# Fitting a nanobody to a charged helical surface

A site that mixes hydrocarbon with charge poses a double problem: a binder must cover the nonpolar patches without leaving nearby charged groups unpartnered. Here the target was a sigma factor-like helix-turn-helix DNA-binding protein from an unclassified Exiguobacterium, and the binder was a nanobody. Every structure and binding verdict below came from computation, not experiment.

Target: MSRLSTLITLDTQKAVKRLLNEIPKLRQMAGDGDIDATTLMLDINRVLVNAKLTERQRQVIDLRYVGGLTLADVGAALDVAPQVAHINEGRALNALVREFKRMTEDGDHSFVAHGKDVDA

Starting nanobody: QVQLVESGGGLVQAGGSLRLSCAASGRGFFIDATGWFRQAPGKEREIVGAISLNGRSTYYADSVRGRVTISRDYAQNTVYLQMNSLKPEDTAVYYCAASLRVRPLERLRPGDYDYWGQGTQVTVSS

Co-folded model of the target and the binder:
Amino acid sequence: MSRLSTLITLDTQKAVKRLLNEIPKLRQMAGDGDIDATTLMLDINRVLVNAKLTERQRQVIDLRYVGGLTLADVGAALDVAPQVAHINEGRALNALVREFKRMTEDGDHSFVAHGKDVDA
Amino acid sequence: QVQLVESGGGLVQAGGSLRLSCAASGRGFFIDATGWFRQAPGKEREIVGAISLNGRSTYYADSVRGRVTISRDYAQNTVYLQMNSLKPEDTAVYYCAASLRVRPLERLRPGDYDYWGQGTQVTVSS
């Protein structure tokens, strides 16, 4: 049960947001040695890398879903208006949806050996 | 992946102040914490302090409490260590490090940090 495509359908921004909101819990479980959570986090990281997010898009995702900040607080942290943070979130989520769809359609698997584990 | 580059080290008189910078770049996993460490000649590397990703949690070692502040500038992707009232015993190589581990900042050991900078020398003259 390591493939994201076998766990939930990730073809909308809403579905991707739901997964991203689980990241703090998954990171805690992986840190506690949970193999399934570790595998899932590897899959999520692979998607984030493959989606080729801009620096700003990645910062918004990190602060929003790992840092737990509201979009207003993300805007303040990045010294941009909340609307700019919202736009970048939407663009990041669209890129993530596209990459999840590609992985599902191609049957792409996340393996520990791919890209030399989590370091890639 | 993540590269960390420290800057701002140098020679300073006792009682003076210095601000170190840790610039991060590259792709990687979600970083949960950034820490500052120091190592004096012949001593083990020790934590100075740490800050969470969202900046709302900080930790400072007892040996520096009240004299240092860690902060973030997200736009420049940089973490700062502001040191005041410097003493000769603060002389060391200072390292920044990033941890992927989810645990309380005060419990993170050097082995829990996954990325390390090259270090910057701080020398405090008496």

Numbering runs sequentially along each chain, without an antibody scheme. At the start, the nanobody's CDR1 loop set F30 against target I23, R27, M41, L48, D62 and V66, while D32 formed a salt bridge with target R27. CDR2 lay along target L63, V66, G67 and L69, and CDR3 also reached target R27.

Each candidate was built on, and compared with, the best design so far, called the reference. All changes were in the nanobody.

## G28->R + L100->S

G28->R + L100->S was predicted to strengthen binding. In CDR1, G28 had only grazed the target. Arginine formed a salt bridge with target E55 and, despite their like charges, lay against target R58, to which its backbone hydrogen-bonded. In CDR3, serine kept the backbone hydrogen bond from position 100 to target R27. Framework N77 gained a hydrogen bond to target E55, while F30 stopped resting against target R27.

The new contacts clustered around position 28, though neither change was tested alone. This candidate became the reference.

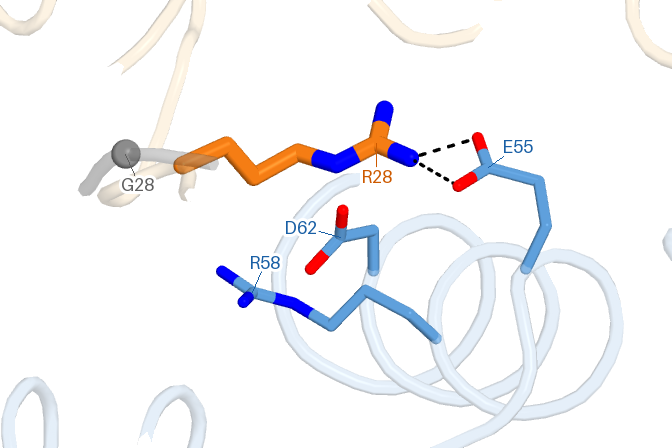
G28->R near target E55, R58 and D62, with the old side chain gray, the new one orange and target residues blue. These views use one predicted model apiece and draw its polar contacts as dashes; the text counts only contacts that most of the models share.

## F30->M + N54->Y

This pair was computed to be strongly unfavorable. F30 had occupied a largely nonpolar patch of target I23, M41, N45, L48 and V66, and N54 in CDR2 had hydrogen-bonded to the backbone of target G67. The candidate could not be placed reliably, so its contacts were unknown. Flexible methionine may have filled the patch poorly, or tyrosine may have crowded G67.

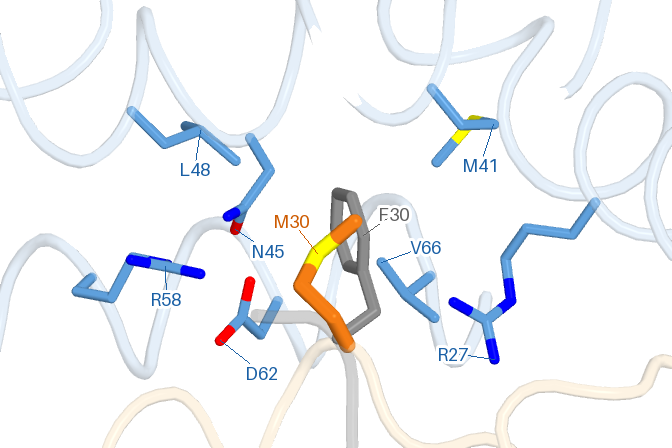
F30->M among target M41, L48 and V66.

## F30->Y + V102->I

Predicted binding diminished sharply with F30->Y + V102->I, and no dependable complex emerged. Tyrosine kept the ring but added a hydroxyl, which is costly to bury without a partner. Isoleucine enlarged a CDR3 residue that had rested on target R27. Either could have been responsible.

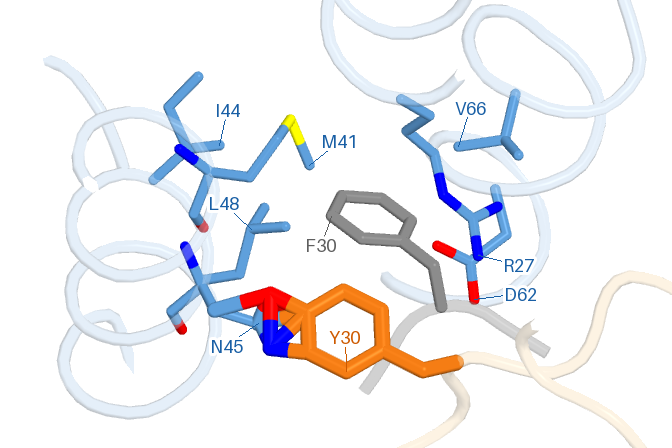
F30->Y near target M41, I44, L48 and V66.

## F30->L + D32->W

Together, F30->L + D32->W were predicted to be very harmful, leaving the binding geometry uncertain. Leucine offered the nonpolar patch less surface than phenylalanine, and tryptophan removed the negative charge that had paired with target R27.

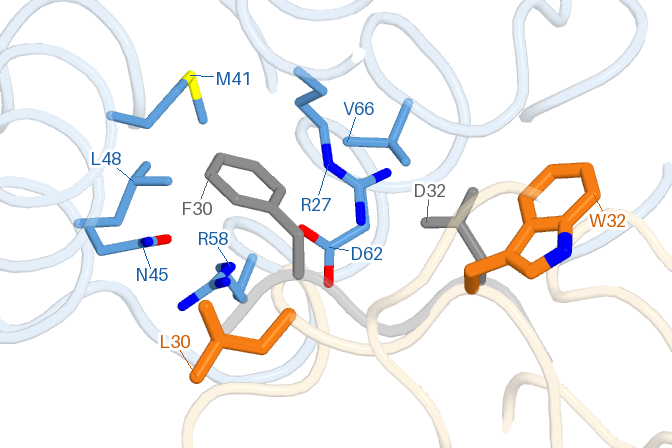
F30->L + D32->W laid onto the earlier pose, near target R27, M41, L48 and V66.

## F30->L

On its own, F30->L was predicted to weaken binding, again without a trustworthy placement. Hydrophobicity alone was apparently insufficient: the patch around target I23, M41, L48 and V66 seemed to favor a broad, flat ring. The loss was smaller than in the preceding pair, suggesting that D32->W had added harm of its own.

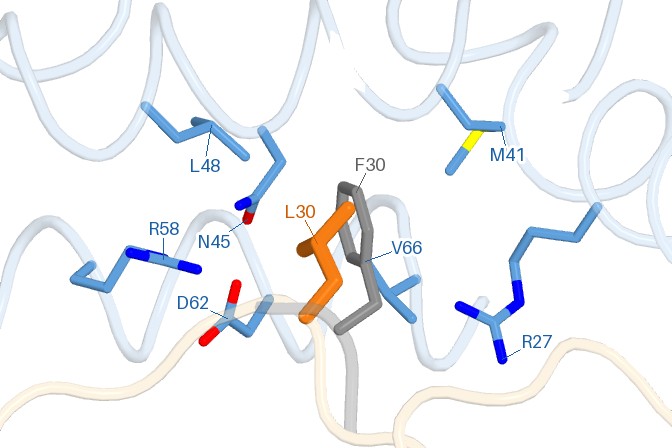
F30->L facing target M41, L48 and V66.

## R28->K

R28->K was predicted to be harmless, with no clear gain. Lysine kept the backbone hydrogen bond to target R58 but lost both the salt bridge with target E55 and the close side-chain approach to R58. Relief from like-charge repulsion may have offset the lost attraction, or the bridge may have mattered little. The reference kept arginine.

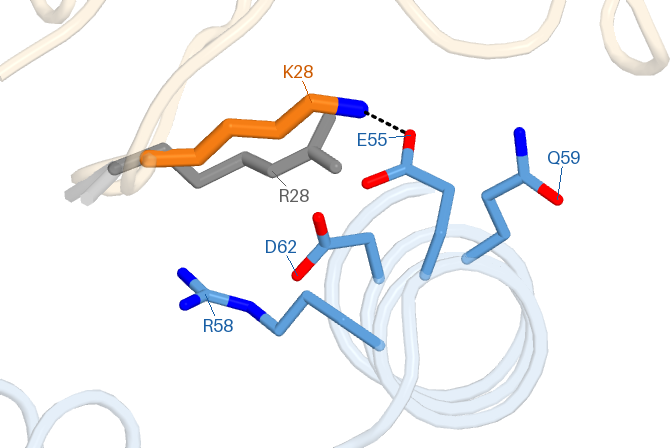
R28->K beside target E55, R58, Q59 and D62.

## L53->F + R56->L

The CDR2 pair L53->F + R56->L was computed to be unfavorable. Nanobody L53 had touched target L63 and V66, while R56 had lain along target L69 and formed a salt bridge with target D73. Leucine could not supply that charge, and phenylalanine may have been too bulky at 53, but the uncertain model could not settle the cause.

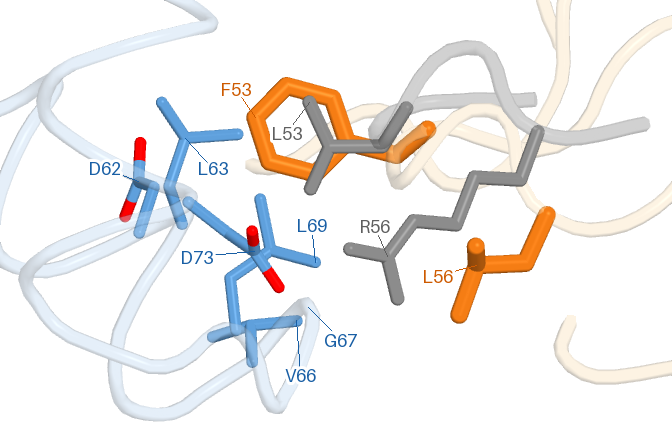
L53->F + R56->L near target L63, V66, L69 and D73.

## F30->H + V102->L

F30->H + V102->L was predicted to weaken binding severely, and no credible arrangement was found. Histidine offered a smaller, more polar ring to a patch rich in hydrocarbon. Leucine also added bulk beside target R27, so the loss could not be assigned to position 30 alone.

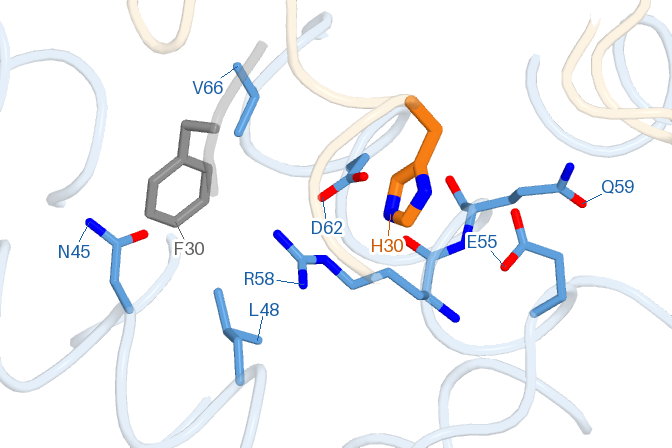
F30->H laid onto the earlier pose, near target L48, D62 and V66.

## R27->L + F29->I

Changing CDR1 by R27->L + F29->I was predicted to diminish binding. The nanobody's own R27 had touched target V49, and F29 had touched target N45. The candidate's position was unresolved, and these modest contacts did not readily explain the result.

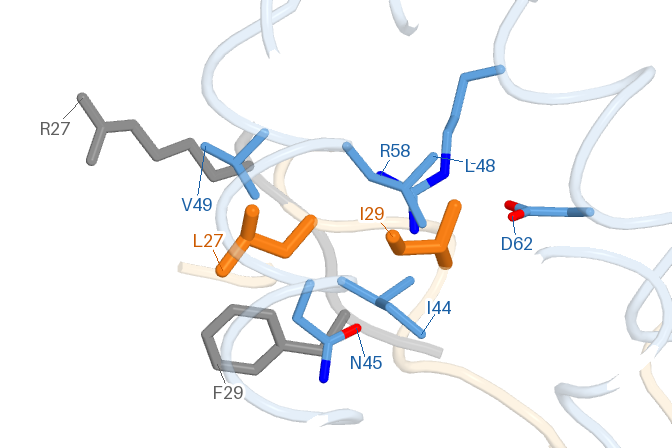
R27->L + F29->I laid onto the earlier pose, near target N45, L48 and V49.

## L53->I

L53->I was computed to be essentially neutral. Isoleucine kept the contact with target V66 but lost that with target L63, while F30 settled back against target R27. The position apparently tolerated a different branching pattern at the same size. Leucine stayed in the reference.

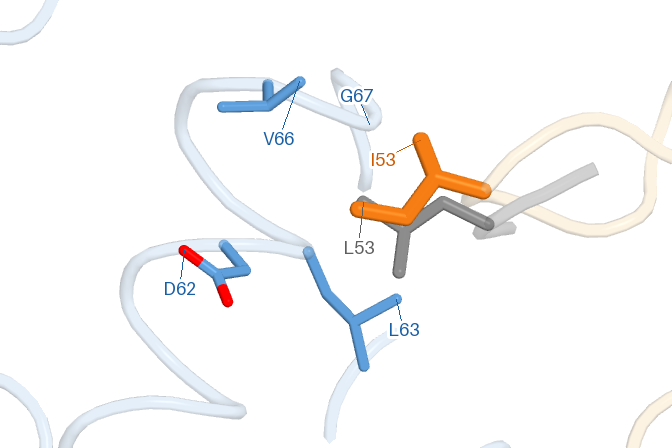
L53->I beside target L63, V66 and G67.

## G26->I

The single change G26->I was predicted to boost binding. Glycine had made no lasting contact, whereas isoleucine leaned on target R58 and hydrogen-bonded to it through the backbone. Nearby, F29 left target N45 for target R58, I61 and D62.

Replacing flexible glycine with a branched residue may have steered CDR1 toward a better fit, so the benefit perhaps extended beyond the new side chain. The change was carried forward.

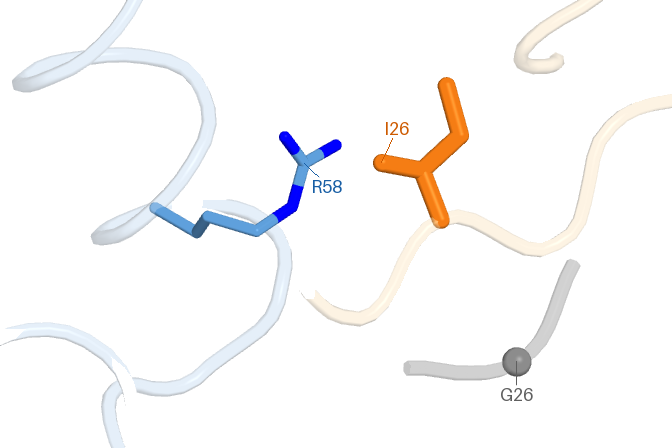
G26->I beside target R58, with the old binder laid onto the new pose.

## D32->N + S100->Y

A large loss of binding was predicted for D32->N + S100->Y, which gave no reliable complex. Both positions had engaged target R27. Asparagine preserved aspartate's size but not the charge needed for a salt bridge, and tyrosine may have disturbed the backbone hydrogen bond at 100.

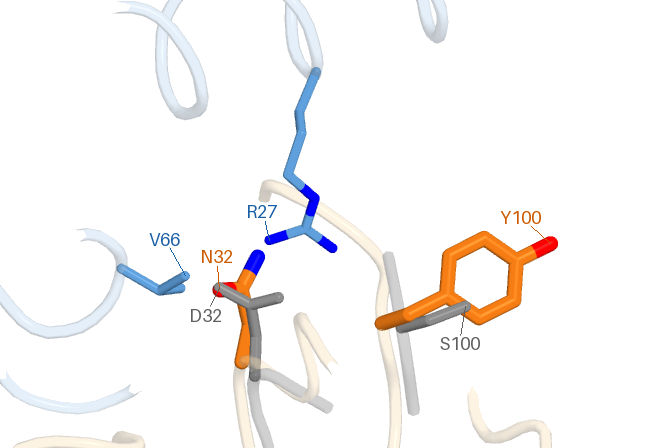
D32->N + S100->Y near target R27 and V66.

## D32->E + T34->M

The CDR1 pair D32->E + T34->M was computed to be favorable. Glutamate preserved the salt bridge with target R27 and also lay against that residue, plausibly thanks to its extra methylene. Position 34 had no persistent target contact before or after, although an indirect effect remained possible.

Elsewhere, the backbone of F30 gained a hydrogen bond to target D62, that of R28 regained one to target R58, and V102 reached target Q28. F30 lost touch with target N45. Both changes entered the reference.

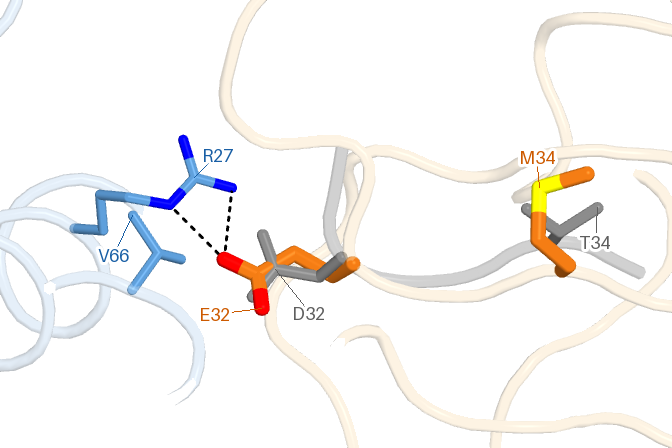
D32->E + T34->M near target R27 and V66.

## F29->W + R56->D

F29->W + R56->D was predicted to be highly harmful, with no well-defined binding mode. By then F29 was nestled among target L48, L53, R58, I61 and D62, where tryptophan may not have fitted. Aspartate at 56 reversed the charge facing target D73, presumably turning attraction into repulsion.

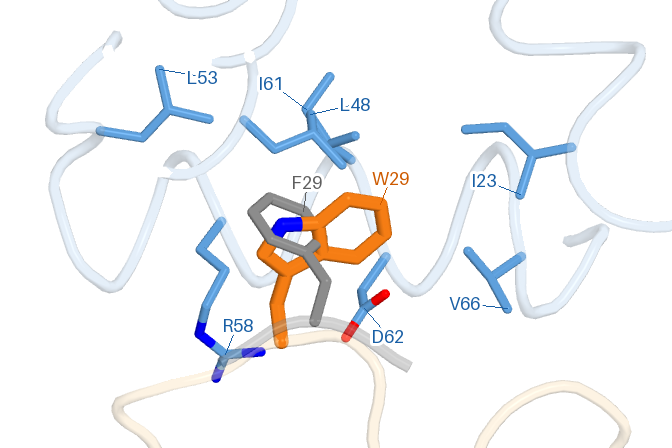
F29->W laid onto the earlier pose, among target L48, L53, R58, I61 and D62.

## F30->L in the revised CDR1

In this setting, F30->L was predicted to diminish binding greatly, and the candidate could not be positioned with confidence. F30 had contacted target I23, R27, M41, L48 and V66, with its backbone bonded to target D62. The penalty exceeded that of the earlier lone substitution, perhaps because the refitted loop depended more on the ring.

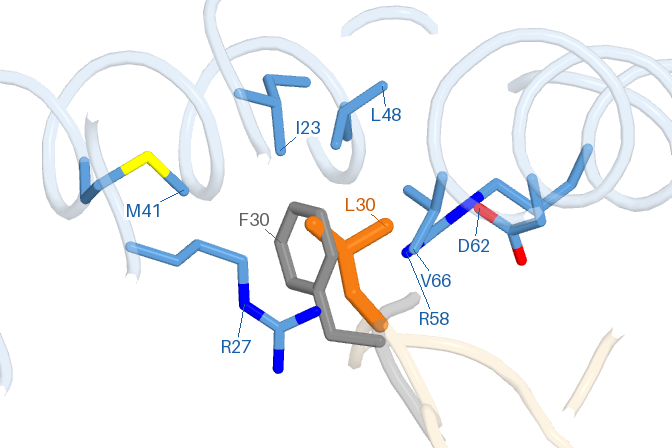
F30->L among target I23, R27, M41, L48 and V66.

## The resulting design

The best design carried G26->I + G28->R + D32->E + T34->M + L100->S. It was predicted to bind far more strongly than the starting nanobody, with a confidently modelled interface.

Final nanobody: QVQLVESGGGLVQAGGSLRLSCAASIRRFFIEAMGWFRQAPGKEREIVGAISLNGRSTYYADSVRGRVTISRDYAQNTVYLQMNSLKPEDTAVYYCAASSRVRPLERLRPGDYDYWGQGTQVTVSS

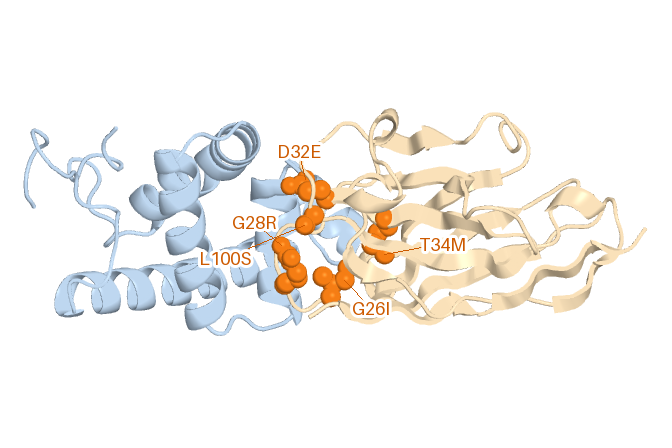
The final complex, with the target pale blue, the nanobody pale orange and side chains differing from the start as orange spheres.

## What this target wants

The predictions favored an interface centered on CDR1. Phenylalanine at 30 suited the patch around target I23, M41, L48 and V66, and every candidate replacing it fared worse, although only leucine was tested alone. F29 covered the neighboring surface around target I61. Isoleucine was preferred to glycine at 26, beside target R58. Arginine and lysine served about equally at 28, where the final model retained the backbone bond to R58 but no salt bridge to target E55.

Around this core, the favored designs kept complementary charges: an acid at 32, glutamate in the best, for target R27, and arginine at 56 for target D73. Leucine or isoleucine suited nanobody position 53, with N54 bonding to target G67. S100 and V102 met target R27, while framework Y74 and N77 hydrogen-bonded to target Q59.

The predictions argued most clearly against giving up the ring at 30. More tentatively, since the evidence came from paired changes, they disfavored removing the charge at 32 or 56, or placing bulkier aromatics at 29, 53, 54 or 100.